Q: The target is an integrase from Methylobacterium, possibly a single domain: MFLCPARAELVDSQVKDASHFYVVHEYGLLAIRMNSDKLADCWAAHQLAGAPNGPHYVKQWITHWSNYGMTRPTLGTPAQRIANVRACCACGI

The starting antibody Fv is: VH: QVQLVESGGNVVQPGRSLRLSCTASGFNFINADMHWVRQAPDKGLEWVAIIRFGGGNKFYADSVKGRFTISRDNSKDTLYLQMNSLRAEDTAVYYCAKRDIERPEIVGMDVWGQGTTVTVSS VL: DIQMTQSPSTLSASVGDRVTITCRASQSIEDFLAWYQQKPGKAPKLLIYKASTLQSGVPSRFSGSGSGTEFTLTISGLQPDDFATYYCQQMYKLPTFGQGTKVEIK

Co-folded model of the target and the binder:
Amino acid sequence: MFLCPARAELVDSQVKDASHFYVVHEYGLLAIRMNSDKLADCWAAHQLAGAPNGPHYVKQWITHWSNYGMTRPTLGTPAQRIANVRACCACGI
Amino acid sequence: QVQLVESGGNVVQPGRSLRLSCTASGFNFINADMHWVRQAPDKGLEWVAIIRFGGGNKFYADSVKGRFTISRDNSKDTLYLQMNSLRAEDTAVYYCAKRDIERPEIVGMDVWGQGTTVTVSS
Amino acid sequence: DIQMTQSPSTLSASVGDRVTITCRASQSIEDFLAWYQQKPGKAPKLLIYKASTLQSGVPSRFSGSGSGTEFTLTISGLQPDDFATYYCQQMYKLPTFGQGTKVEIK
Repeated sequence: MFLCPARAELVDSQVKDASHFYVVHEYGLLAIRMNSDKLADCWAAHQLAGAPNGPHYVKQWITHWSNYGMTRPTLGTPAQRIANVRACCACGI
Repeated sequence: QVQLVESGGNVVQPGRSLRLSCTASGFNFINADMHWVRQAPDKGLEWVAIIRFGGGNKFYADSVKGRFTISRDNSKDTLYLQMNSLRAEDTAVYYCAKRDIERPEIVGMDVWGQGTTVTVSS
Repeated sequence: DIQMTQSPSTLSASVGDRVTITCRASQSIEDFLAWYQQKPGKAPKLLIYKASTLQSGVPSRFSGSGSGTEFTLTISGLQPDDFATYYCQQMYKLPTFGQGTKVEIK
């Protein structure tokens, strides 16, 4: 599991509400059984695009990942991962 | 090898219903966003609807909301468009198109079917 | 609700010409723009995505540029196969297409 309560608290202290996207991503991996981080990112963006305040949570995560993210296998650079999530959201952010 | 094939287009009177189908092959259908796009005679392309990958959320153009329903059957690799209360302005060639979520950097509809023709006239 | 406006509506050109098609968005779409080619009686074909990236198998005489609200598709050295209608399309929000630009033989 990528996110524990302490890590979520740290993320939110760095950028308010930024941990929400990570929670939805984790749900996609573990409960929905998406078989890659790339699919889980896009799935999380889809769920948030249609939810109340969802685009705000994606925007806050984008800000957090742009400042604190790192290059990941299969997800690419922070800029690449952010671009993919924005394209999946298709929600004006 | 990657292919989308539409069917179900017909000539019908206003107020009637039609159901379009789009059968997919050669790619992982469950991991694609699926779209319907239509083109009226001698007109441009008009986006109609999307159903997100994995049987996800559905969205519609304002011109078809409440009348059209997009759906998919991932066990048959098939996309559907149920069109109710058809109007003359719905006359068009209807294309299905995909966006591959396994390659999300391709921000566009990378594969299209050849279309099926719907004519709504009295 | 993002309107995409193409210009010109029709363009006459000769083989070997350099042609440029413009697409304007009603609000910033950053680089979330695709270009499609459509020949009569055929489905559209994706040429360019993310404003400037060529789709696999597309000839290098096609190029795209722009960001924000103004975008161009350029064909350098027009070939007979390039006489078609071209559409831009944004995916910053739910998709919308431009009205199309028909490229005809002069």

A: All structures and binding outcomes here are computed predictions, not measurements.

Q: Numbering sequentially along each chain, light Y92 hydrogen-bonds to the backbone of target C91 and G92 and rests against G92 and I93. Does the light Y92Q mutant hold on as well?

A: No, it is predicted to hold far less well, so the start remains the running best. No reliable pose emerges. Glutamine could make the same main-chain bonds, which suggests that the tyrosine side chain itself matters.

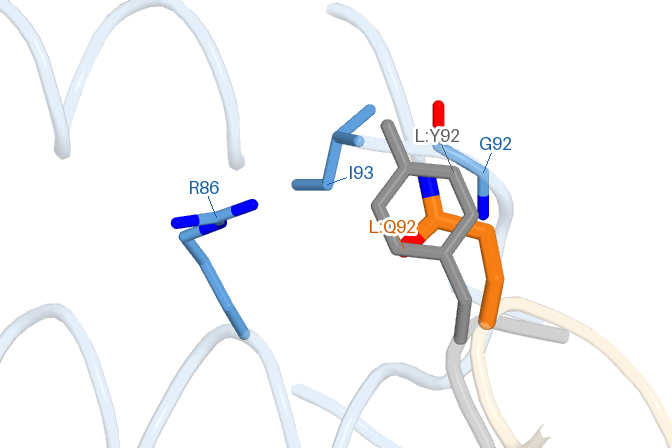
Light Y92Q, with the old side chain gray, the new one orange, and target R86, G92 and I93 blue. Each close-up shows one of several predicted models, with close polar atoms joined by dashes; a bond that most other predictions lack is treated as absent in the text.

Q: Heavy E105, in CDR-H3, only grazes target N84. Does E105Q tighten or loosen the modelled complex?

A: It tightens the modelled complex and becomes the running best. The glutamine hydrogen-bonds to target N84 and the backbone of A83, and leans on A83. Heavy R99 gains a bond to the target A87 backbone and heavy P104 reaches target C88, though heavy I101 leaves target L39. Unlike glutamate, an amide can donate hydrogen bonds, which probably suits this spot.

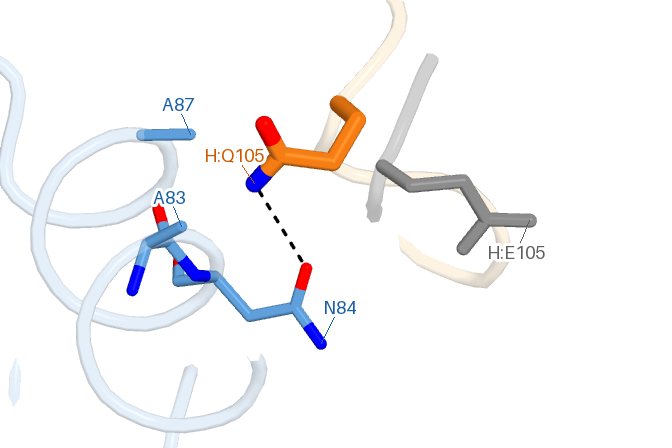
Heavy E105Q beside target A83, N84 and A87.

Q: Heavy D33, in CDR-H1, brushes target H46. How does D33N affect affinity?

A: Predicted affinity decreases, and the mutant is set aside. The asparagine hydrogen-bonds to target H46, but heavy R52 shifts its bond from that histidine's side chain to its backbone and releases the backbone of target C88 and C89. Those losses may outweigh the gains.

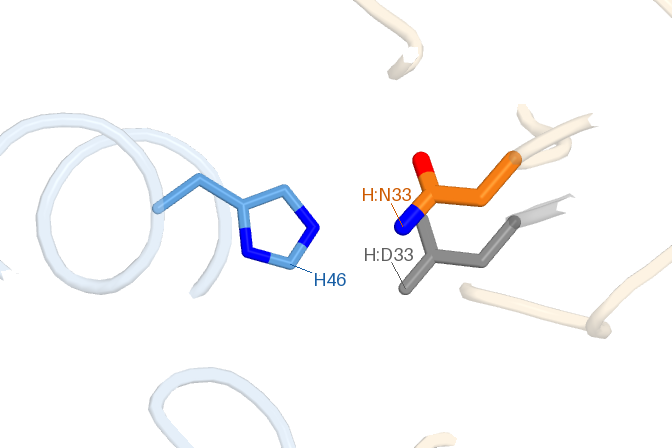
Heavy D33N beside target H46.

Q: Light Y92 lies along target C91 through I93. Is the grip as good with Y92P?

A: No, the predicted grip is far weaker, with no dependable pose. Proline removes both the aromatic ring and the backbone NH, and may bend CDR-L3 out of its pairing with the target.

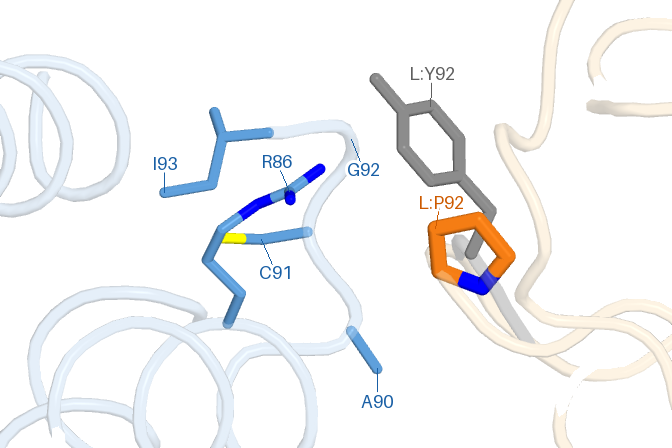
Light Y92P with target R86, C91, G92 and I93.

Q: Heavy N57 bonds to the target H46 backbone, while light Y92 and K93 both meet target G92. Do heavy N57Y, light Y92W and light K93Y together tighten or loosen the complex?

A: They loosen it in the model and are dropped. The antibody sits differently: heavy Y57 lies against target W43, H46 and Q47, light W92 against target P55 and H56, and light Y93 against target A51 and P52. The added bulk may not fit the original arrangement, but no single mutation can be blamed.

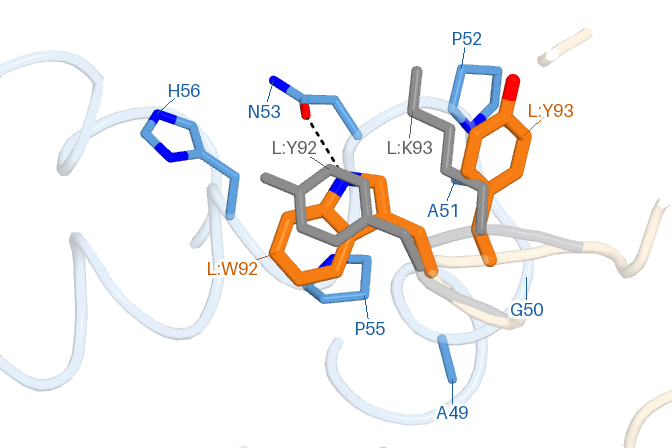
Light Y92W and K93Y with target A51, P52, P55 and H56.

Q: Heavy I101, in CDR-H3, touches target C42. What does I101M do to affinity?

A: Computed affinity increases, making this the running best. Methionine keeps target C42 and adds H46 and C88, although heavy Q105 stops leaning on target A83. A flexible, unbranched chain probably fills the space between these helical residues better.

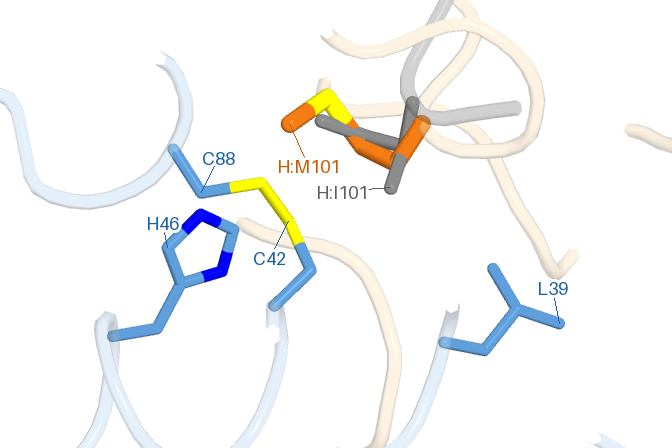
Heavy I101M among target L39, C42, H46 and C88.

Q: Light K93 rests on target G92. Does the K93R mutant hold on as well as before?

A: Yes, about as well by prediction, and the running best stays. Arginine keeps the same charge and the same contact, which may explain the indifference.

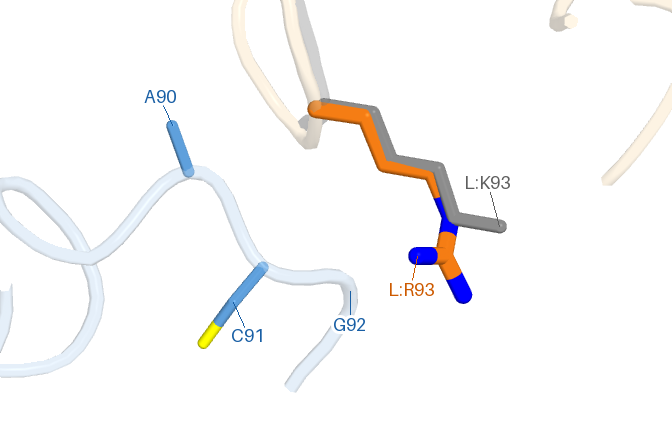
Light K93R near target A90, C91 and G92.

Q: Heavy P104 nestles against target K38, N84 and C88. Is the complex tighter or looser with P104G?

A: Far looser in the model, with no trustworthy pose. Glycine removes the ring's contact surface and probably leaves CDR-H3 too flexible.

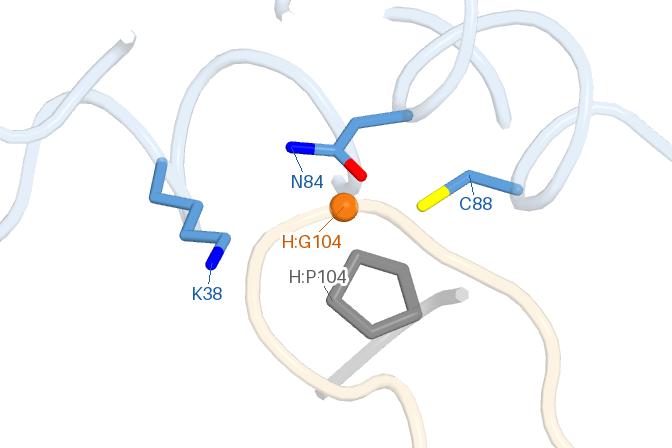
Heavy P104G with target K38, N84 and C88.

Q: Heavy D33 skims target H46, light F32 covers target R86 and A87, and light K93 meets target G92. What is the effect of combining heavy D33N, light F32R and light K93R?

A: Predicted affinity increases, and all three enter the running best. Light R32 hydrogen-bonds to the backbone of target R86 and I93, despite R86's nearby positive charge. Light R93 spans target C91 and G92, while heavy N33 only skims target H46. Heavy N57 gains a bond to target Q47 and heavy V107 meets target A87, but heavy R52 loses its bond to target H46.

The new backbone bonds plausibly help. However, light F32R is not tested alone, so the credit belongs to the combination.

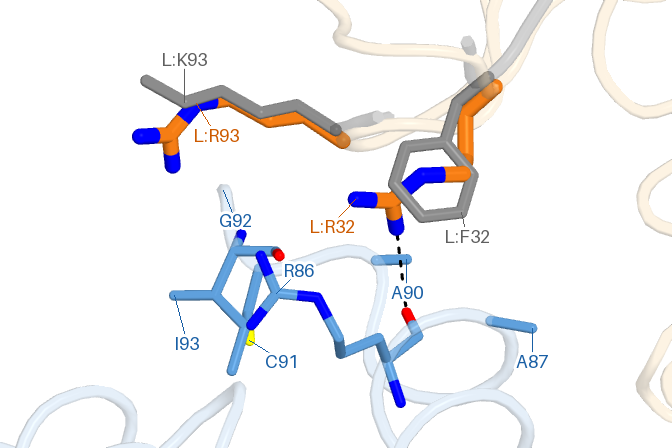
Light F32R and K93R with target R86, A87, C91, G92 and I93.

Q: In CDR-H2, heavy R52 leans on target H46, and heavy F53 on target M34, L39, C42, W43 and H46. Light R93 touches target C91 and G92. Does a mutant with heavy R52Q, heavy F53H and light R93K hold on as well?

A: No, its predicted hold is far weaker. Heavy Q52 bonds to the backbone of target W43, and heavy H53 to that of target L39 and W43. But the histidine packs against only target C42 and W43, and light K93 just grazes target A90. Polar bonds may be a poor trade for broad hydrophobic contact, though the mutations cannot be separated.

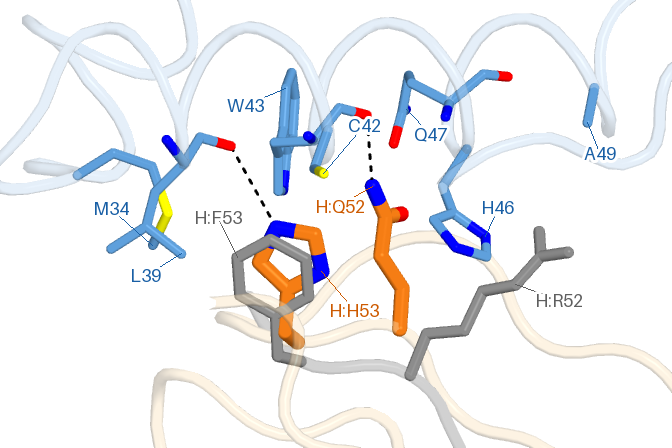
Heavy R52Q and F53H with target M34, L39, C42, W43 and H46.

Q: Heavy N33 has only a glancing contact with target H46. Does N33H tighten or loosen things?

A: It greatly loosens the modelled complex. The new ring bonds to and presses against target H46, yet heavy F53 loses target M34, heavy M101 loses target C42, and heavy G54 loses its backbone bond to target W43. The larger residue may displace its neighbours.

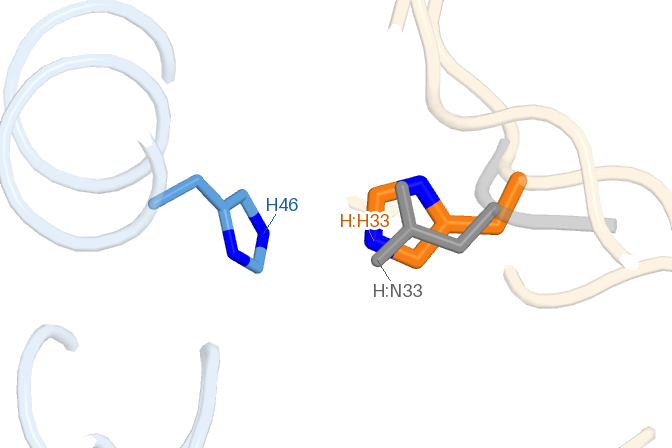
Heavy N33H beside target H46.

Q: Heavy R52 contacts target H46, heavy M101 contacts target C42, H46 and C88, and light Y92 pairs with target C91 and G92. How does affinity respond to heavy R52L, heavy M101K and light Y92H?

A: Predicted affinity falls sharply, and the pose changes. Heavy L52 lands on target V23, V24 and Y27, heavy K101 finds no stable partner, and light H92 only brushes target I32, M34 and W43. A charge in methionine's largely nonpolar niche could contribute, as could either other mutation.

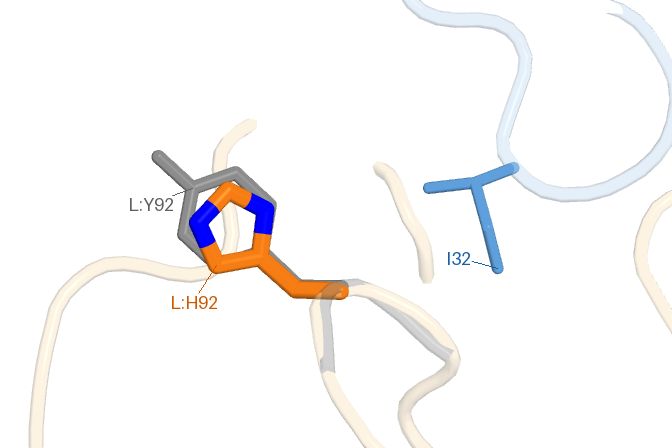
Light Y92H with target I32.

Q: Heavy R52 sits against target H46. Is the hold preserved with R52W alone?

A: No, it is computed to be far weaker. Tryptophan still meets target H46, but heavy N57 loses its bond to target Q47, light R32 loses its bond to target R86, and heavy V107 leaves target A87. The rigid ring may wedge the partners apart.

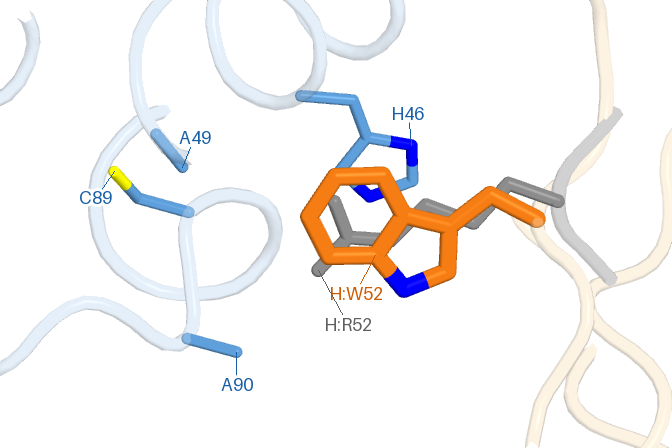
Heavy R52W with target H46, A49, C89 and A90.

Q: Heavy R99 hydrogen-bonds to the backbone of target A87. Does R99G tighten or loosen the complex?

A: The prediction is a much looser complex, without a settled pose. Glycine has no side chain to make that bond and may also destabilize the base of CDR-H3.

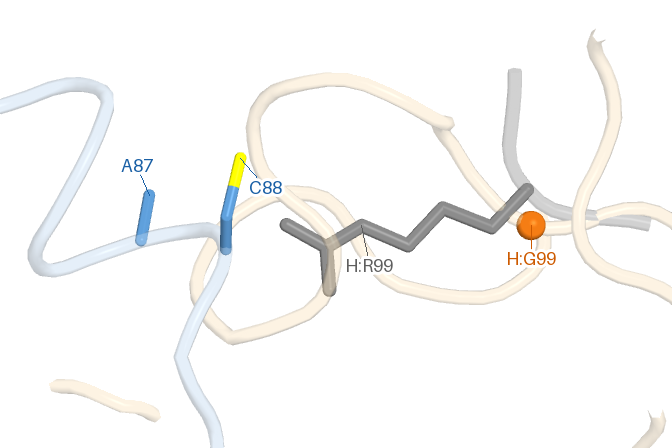
Heavy R99G with target A87 and C88.

Q: Heavy M101 fits among target C42, H46 and C88. What happens to affinity with M101W?

A: Modelled affinity drops steeply. Tryptophan lies against target K38 and L39 instead. New hydrogen bonds appear elsewhere, but heavy P104 loses target K38, heavy V107 loses target A87, and light R32 loses its bond to target R86. The ring seems too large for methionine's niche.

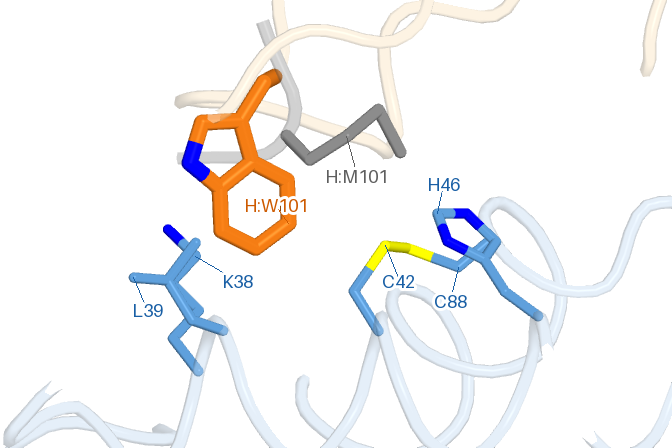
Heavy M101W with target K38, L39, C42, H46 and C88.

Q: Which design is best overall?

A: The one carrying heavy D33N, I101M and E105Q with light F32R and K93R. It is predicted to bind far better than the start, with a confidently modelled interface: VH: QVQLVESGGNVVQPGRSLRLSCTASGFNFINANMHWVRQAPDKGLEWVAIIRFGGGNKFYADSVKGRFTISRDNSKDTLYLQMNSLRAEDTAVYYCAKRDMERPQIVGMDVWGQGTTVTVSS VL: DIQMTQSPSTLSASVGDRVTITCRASQSIEDRLAWYQQKPGKAPKLLIYKASTLQSGVPSRFSGSGSGTEFTLTISGLQPDDFATYYCQQMYRLPTFGQGTKVEIK

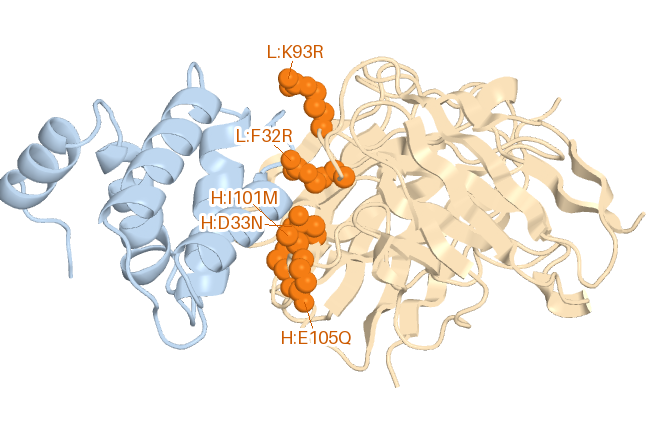
The final complex, with the target pale blue, the binder pale orange, and side chains that differ from the start as orange spheres.

Q: What does this target want from a binder?

A: On the target's helices, the predictions favor well-fitted nonpolar side chains: phenylalanine at heavy 53 around target L39 and W43, flexible methionine at heavy 101 between target C42, H46 and C88, and proline at heavy 104.

Toward the target's C-terminus, they favor hydrogen bonds to its backbone, from heavy R99, heavy Q105, light Y92 and, within its combination, light R32. Light E30 keeps a salt bridge to target R86, though its importance is untested.

They disfavor replacing light Y92, putting glycine at heavy 99 or 104, and introducing histidine at heavy 33 or tryptophan at heavy 52 or 101, where a local contact can come at the cost of others across the interface.